Mutating a nanobody against prefoldin subunit 6

A proline on a loop between two short strands is the landmark of this site on prefoldin subunit 6 from Cafeteria roenbergensis. The strands are largely hydrophobic, and the neighboring helices mix nonpolar side chains with glutamates. The binder is a nanobody (VHH). All structures and binding effects here are computed, and confirming them would take experiments.

Target sequence: MDTAMQAMMDEYKKVRADTQSVVTNITQLQSQLNENSMVKEEIDEVKDGEPVYKLVGPVLVRQDVEEVKSLVTRRIGLIKSELAKAEARAEELRKKEDAIKDKVMAHQKATAASTAARAASGSA

Starting nanobody: QVQLQESGGGLVQAGGSLRLSCAASGNTSSIQWMGWYRQAPGKEREFVAGILGVSTGYADSVKGRFTISRDNAKNTVYLQMNSLKPEDTAVYYCAALLPFSYRAYWGQGTQVTVSS

Backbone model:
């Protein structure tokens, strides 16, 4: 394997590793979004005057419904923002991967053309 | 869905004892926390005792007199009430909370009346 091909393969390996890291992050954020969306649905069904609770150790503590709604809504917004950033990063990495594949293909064509030119010279 | 059924309430003289039971049915493997609340006439429902795993918690007014315990095999929580006082007179409610939820499941309640 020549030095140019080795460099392209090293770059490809790095992009694949970064992509795996971002995909893991997206999966975790999607899970958090699903959990918080379910909590939001539950809290939106709470009737006027109905108490809600949070567990603090072995003690169940009453919570203010509007404060919980505000907290959960804000948390969902933050998760959505982070998910959008992670998705943009994934798209950036996809473009880098495609660029490396194009470089490898161009290098292979140049190598094949050089080999074919040498073979044609030798037989002539 | 979780359903809770209390039992063991009744009339007892001051200084006496009662043992309340609360049996859980339905999707009980999800339950993390169980506990007891009580509500006296004209008052808000108040925390009495709770159990999370091996950790227990009590309201100050019942510490040293009441003991909460849980039998995971039976999905049942117990409240041993000793040295009962007229002030302990209330409807006692069993409660359960699932992970990531702000709404508790409640039983229908059992009356405890402590006479002087």
């Amino acid at each position: 394997m020549d030095t140019a091909m080795q460099a392209m393969m090293d770059e490809y390996k790095k992009v694949r590793a970064d992509t795996q890291s971002v995909v893991t992050n997206i999966t975790q954020l999607q899970s958090q979004l699903n959990e918080n969306s379910m909590v939001k649905e539950e809290i939106d069904e709470v009737k006027d005057g109905e108490p809600v609770y949070k567990l603090v150790g072995p003690v169940l503590v009453r919570q203010d419904v509007e404060e919980v709604k505000s907290l959960v809504t804000r948390r969902i917004g933050l998760i959505k923002s982070e998910l959008a950033k992670a998705e943009a990063r994934a798209e950036e990495l996809r473009k880098k991967e495609d660029a490396i594949k194009d470089k490898v293909m161009a290098h292979q064509k140049a190598t094949a053309a050089s080999t074919a030119a040498r073979a044609a010279s030798g037989s002539a | 869905q979780v359903q809770l059924q209390e039992s063991g309430g009744g009339l007892v003289q001051a200084g006496g004892s009662l043992r309340l039971s609360c049996a859980a049915s339905g999707n009980t493997s999800s339950i993390q926390w169980m506990g007891w609340y009580r509500q006296a006439p004209g008052k808000e429902r108040e925390f009495v005792a709770g159990i999370l795993g091996v950790s227990t918690g009590y309201a100050d007014s019942v510490k040293g007199r009441f003991t909460i315990s849980r039998d995971n095999a039976k999905n049942t929580v117990y409240l041993q009430m000793n040295s009962l006082k007229p002030e302990d007179t209330a409807v006692y409610y069993c409660a359960a909370l699932l992970p990531f939820s702000y709404r508790a499941y409640w039983g229908q309640g059992t009356q405890v009346t402590v006479s002087s």

Numbering is sequential along each chain and follows no antibody scheme. At the start, the binder's W33 in CDR1 rests against that proline, target P58, and against target L55 and L60. In CDR3, Y102 forms a backbone-to-backbone hydrogen bond with target Y53, while R103 makes salt bridges with target E45 and E50. Each trial mutates the binder and is judged against the best design so far.

Trial 1. Q32E+S101R is flagged as probably tighter than the starting design in the prediction. In CDR3, serine's hydrogen bond to target E42 becomes an arginine salt bridge, a natural match for an acidic helix. E32 in CDR1 only grazes target L55. Binder L52 loses its packing on target P58, and Y102 its backbone bond to target E42. The charge pair plausibly outweighs these losses, though neither mutation is tested alone. Both are carried forward.

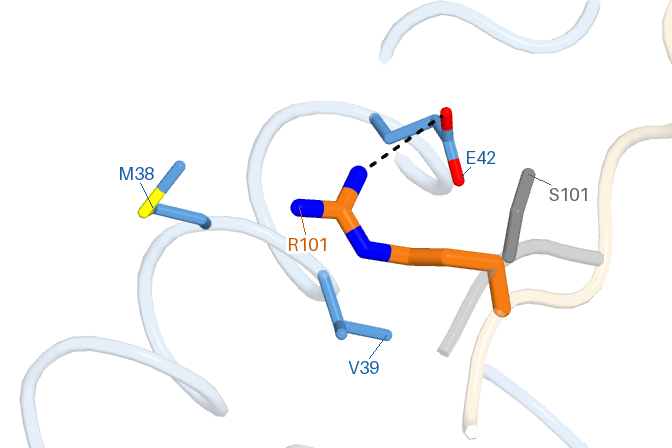
S101R beside target M38, V39 and E42, with the old side chain gray, the new one orange and target residues blue. Dashes in these pictures mark polar contacts in a single prediction; the discussion ignores those that don't recur across predictions.

Trial 2. Predicted affinity for I51F+L52T+R101D is severely compromised. No reliable complex emerges, so any explanation rests on the earlier contacts. Aspartate would put a negative charge beside target E42. In CDR2, threonine offers less nonpolar surface than leucine to target L55 and G57, while phenylalanine adds bulk near target P58.

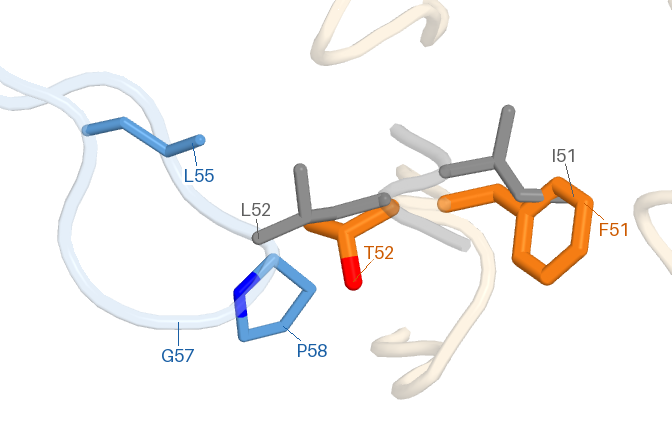
L52T and I51F with target L55, G57 and P58.

Trial 3. With I51V+Y102F, the binder is predicted to underperform the best design so far. Position 51 brushes target P58 either way. F102 keeps tyrosine's packing on target V39 and V68 and the backbone bond to target Y53, and also reaches target V72. These contacts do not explain the decline.

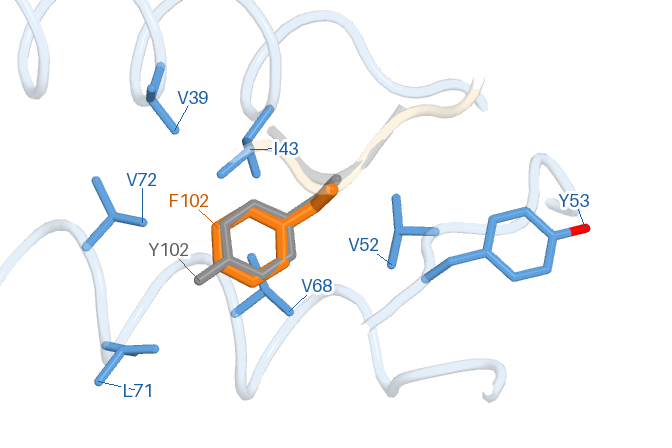
Y102F among target V39, Y53, V68 and V72.

Trial 4. L52I+S55V+R101K is flagged as likely to bind far more loosely. In CDR2, position 52 shifts from target L55 and G57 to P58, where the new valine also settles. Lysine lies against target E42 without arginine's salt bridge. That loss may contribute, and it shows that keeping a charge need not preserve an interaction.

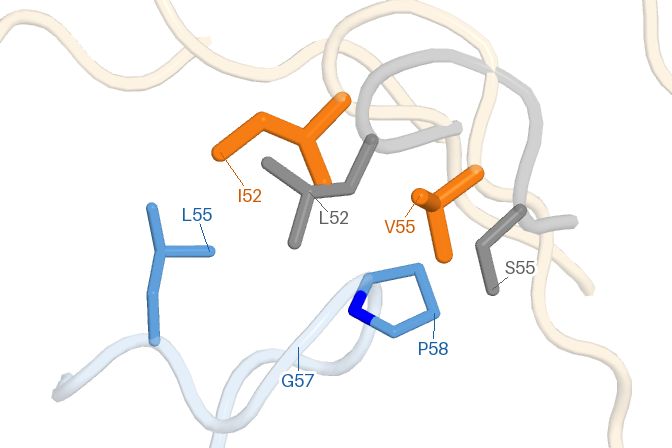
L52I and S55V near target L55, G57 and P58.

Trial 5. Computed affinity for L97R+F100H is compromised. Both CDR3 positions gain contacts: R97 stays against target L60 and adds a hydrogen bond to the backbone of target Y53, while H100 trades a faint touch on target V39 for packing on E35. However, binder R101 loses its salt bridge to target E42. That loss, or the cost of placing a charge against hydrophobic strands, could outweigh the gains.

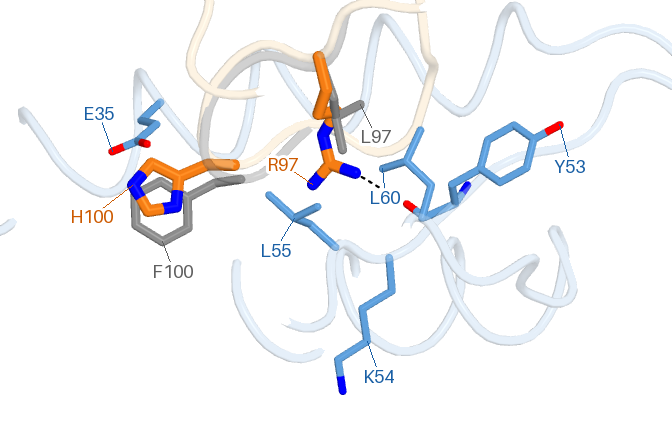
L97R and F100H with target E35, Y53 and L60.

Trial 6. Given G50F+G57F, the binder is expected to fall far behind the best design so far. Both CDR2 glycines lie at the edge of target P58, and with phenylalanines there the binder cannot be placed with confidence. Two large rings may simply not fit around the target's loop.

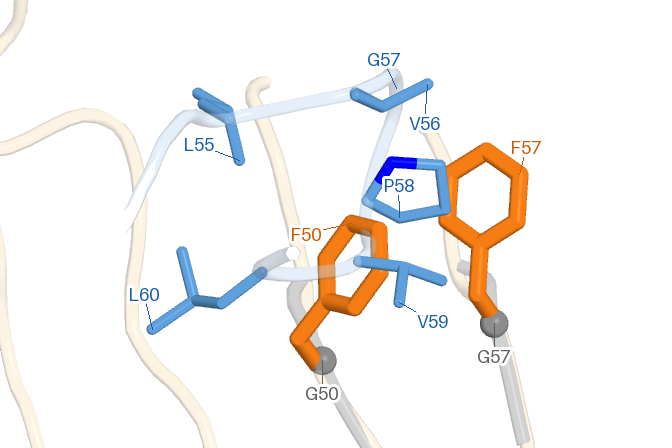
G50F and G57F laid onto the earlier design's pose, beside target L55 through L60.

Trial 7. The prediction flags V54S+R101S+A104L as probably looser. Position 54 in CDR2 has no lasting target contact before or after. In CDR3, L104 keeps alanine's contact with target Y53 and extends to L60, but binder L97 loses its own contact there. S101 reduces the salt bridge with target E42 to a hydrogen bond, which again suggests that arginine is useful.

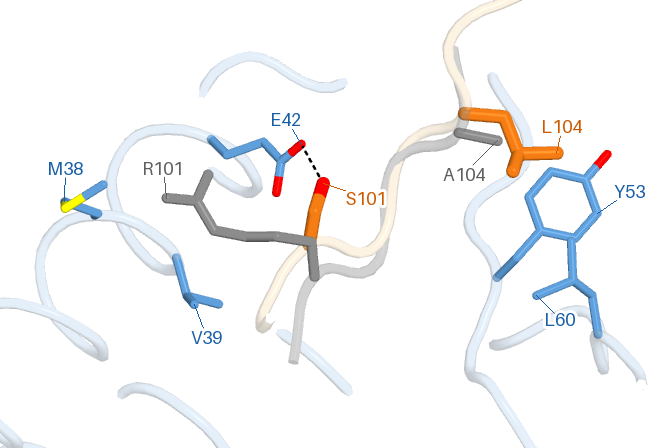
R101S and A104L with target E42, Y53 and L60.

Trial 8. Modelled affinity for G57A+R101H+Y102W drops sharply, and the binding geometry is uncertain. Histidine is shorter than arginine and mostly neutral, so it is a poor salt bridge partner for target E42. Tryptophan may crowd the space beside target V39 and V68, while alanine adds a methyl near target P58. The three effects cannot be separated here.

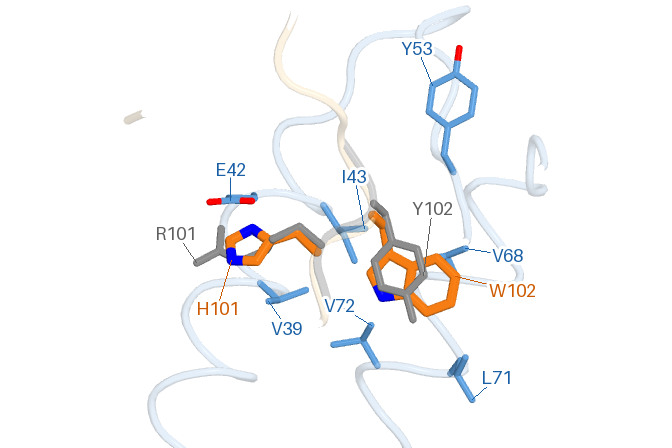
Y102W and R101H near target V39, E42, Y53 and V68.

Trial 9. With L52G+F100R+R103Y, the binder is computed to underperform. Glycine gives up leucine's packing on target L55 and G57. Y103 only skims target E42 and E50, where arginine lay along target E42 and V46 and paired with E45 and E50. R100 gains a salt bridge to target E35, apparently too little to compensate.

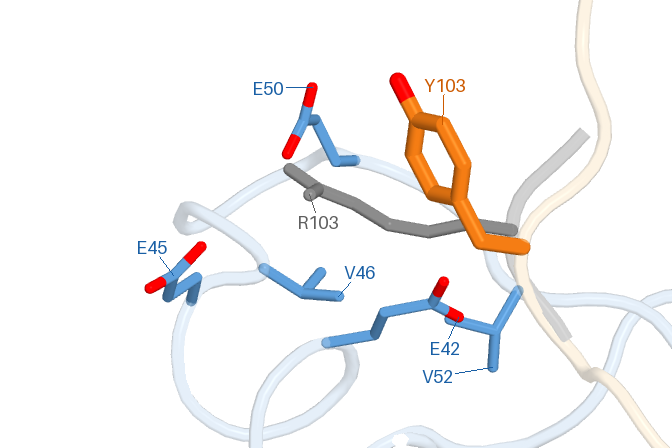
R103Y beside target E42, E45, V46 and E50.

Trial 10. L52F+L97D+R101K is flagged as much looser in the prediction, with no dependable binding arrangement. Aspartate replaces a leucine that rests on target L60, and burying a carboxylate there would probably be costly. Lysine also replaces the arginine paired with target E42, and phenylalanine enlarges the side chain facing target L55 and G57.

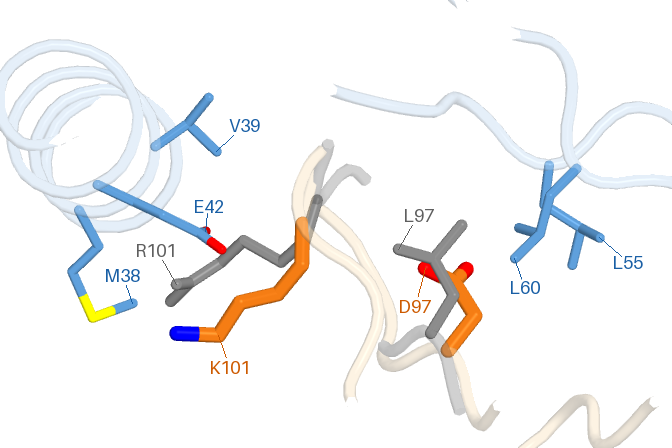
R101K and L97D with target E42, L55 and L60.

Trial 11. Expected affinity for G57T+L97V+Y102W is greatly reduced. The complex is too uncertain to supply new contacts. Threonine adds a branched side chain near target P58, and valine may fall short of target L60. Tryptophan at binder position 102 again accompanies a large decline, hinting at limited room by target V39 and V68.

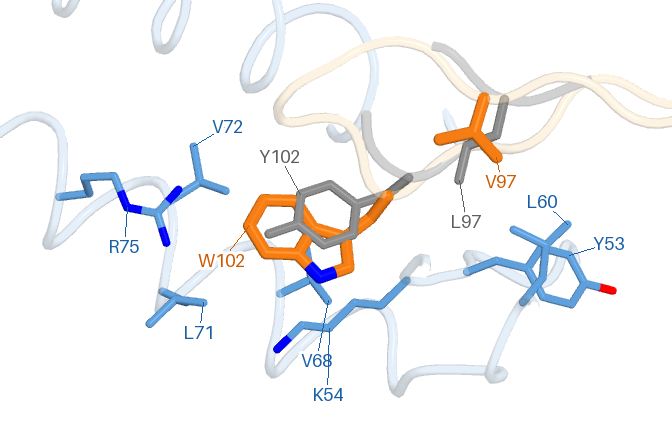
Y102W and L97V near target Y53, L60, V68 and V72.

Trial 12. Carrying L52Y+Y102V, the binder is predicted to perform like the best design so far. Y52 covers target L55 and G57 as leucine does. V102 leaves target V39 and V68 for target E42 and V52, keeping the backbone bond to Y53 and adding one to E42. Binder E32, F100 and R101 also gain packing. An aromatic ring at 102 thus seems dispensable in this setting, but the pair is not adopted.

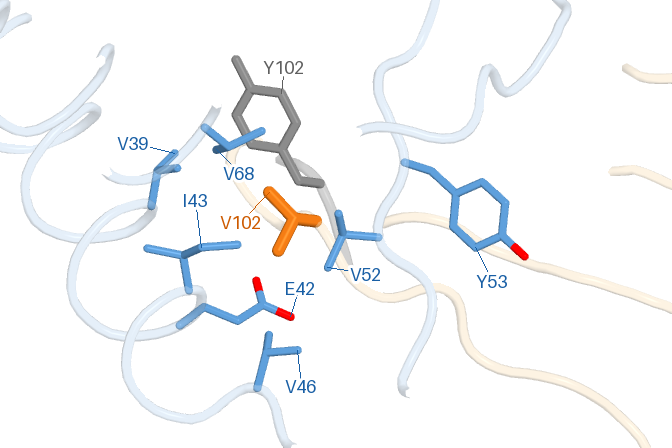
Y102V among target V39, E42, V52, Y53 and V68.

Trial 13. W33V+G50W+A104I is flagged as probably far looser, and the computation yields no trustworthy complex. Valine cannot be expected to span target L55, P58 and L60 as W33 does, and it lacks the ring NH that can bond to the P58 backbone. W50 may crowd the same loop, while I104 adds bulk against target Y53.

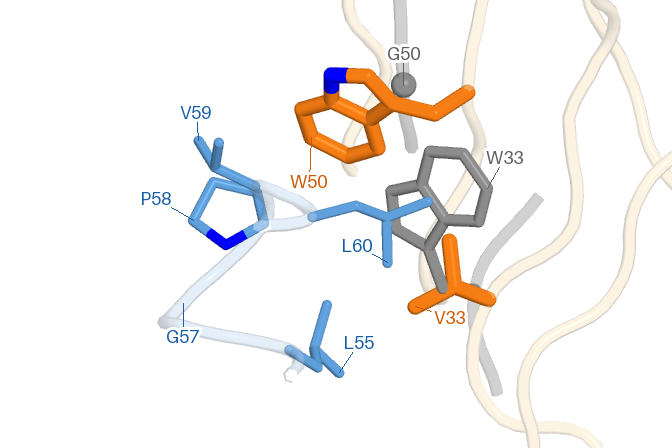
W33V and G50W with target L55, P58 and L60.

Trial 14. Predicted affinity for G50M+Y102F is heavily compromised, with no convincing placement on the target. In trial 3, F102 preserves the contacts with target V39, V68 and Y53, and the decline is smaller. Suspicion therefore falls on methionine, another large replacement for the binder's G50 beside target P58.

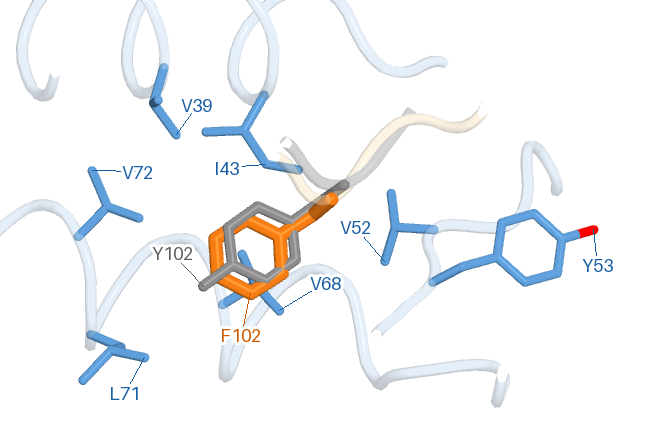
Y102F beside target V39, Y53 and V68.

Trial 15. With G57A+L98K+Y105K, the binder is predicted to outperform the best design so far. Alanine's methyl turns a glancing CDR2 contact into packing against target P58, a good nonpolar match. CDR3 positions 98 and 105 make no stable target contact before or after. Binder L97 gains packing on target Y53, and R103 on target E50, though R103 also nears the like charge of target K47. Binder F47 and A104 lose their packing on target V59 and Y53, respectively. Alanine offers the most direct explanation, but the lysines could act through loop shape or overall charge. All three are carried forward.

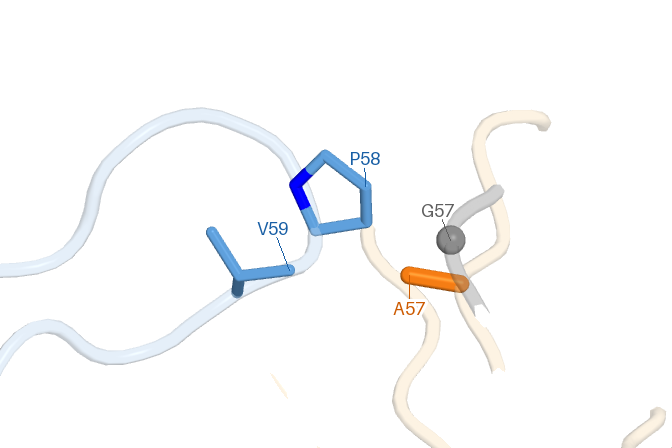
G57A next to target P58 and V59.

Trial 16. The prediction flags F100V+Y102K as much looser than this new best. V100 exchanges a light touch on target V39 for packing on E35. K102 retains target V39 and the Y53 backbone bond, loses V68, and gains contact with target V52 and hydrogen bonds to E42 and Q63. Meanwhile, binder R101 loses its salt bridge to target E42, R103 its bond to the target E45 backbone, and L97 its packing on target Y53. A charge in this largely nonpolar spot may unsettle the surrounding loop.

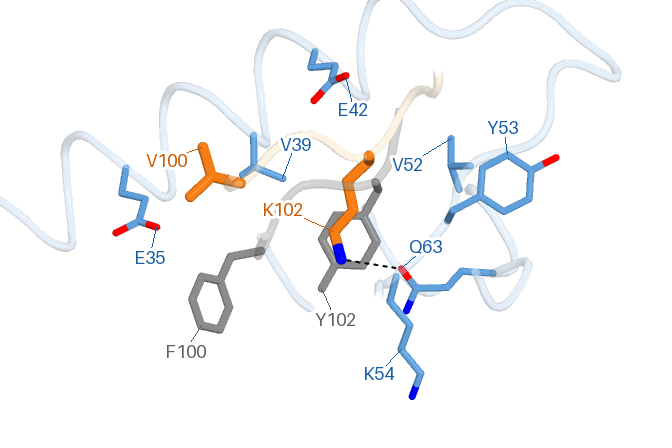
Y102K and F100V with target E35, V39, E42, V52 and Q63.

The best design overall comes from trial 15 and carries Q32E+G57A+L98K+S101R+Y105K. It is predicted to bind far better than the start, with moderate confidence in the modelled interface.

Final nanobody: QVQLQESGGGLVQAGGSLRLSCAASGNTSSIEWMGWYRQAPGKEREFVAGILGVSTAYADSVKGRFTISRDNAKNTVYLQMNSLKPEDTAVYYCAALKPFRYRAKWGQGTQVTVSS

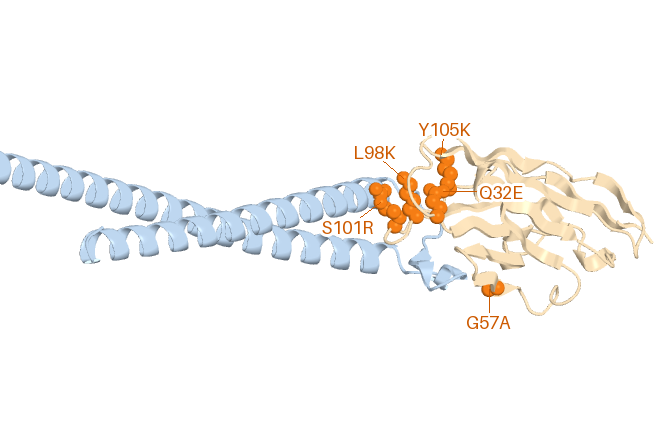
The whole final complex, with the target pale blue, the binder pale orange and side chains that differ from the start as orange spheres.

The predictions favor a binder that covers the target's strands and proline loop with nonpolar side chains. Binder W33 spans target L55, P58 and L60, supported by L97 and by framework Y37 on target L60 and W106 on target Y53. Binder position 52 suits leucine, or possibly tyrosine. Near target P58, small residues fare best: glycine at binder position 50 and alanine or glycine at 57.

On the acidic side, the predictions favor arginines at binder positions 101 and 103, facing target E42 and E50. Between them, position 102 pairs its backbone with target Y53 and suits tyrosine, with valine tolerated in one combination. The changes to avoid appear to be bulk at binder positions 50 and 57, charge at 97 or 102, tryptophan at 102, and loss of W33 or either arginine. Because every trial combines mutations, each of these preferences remains an inference.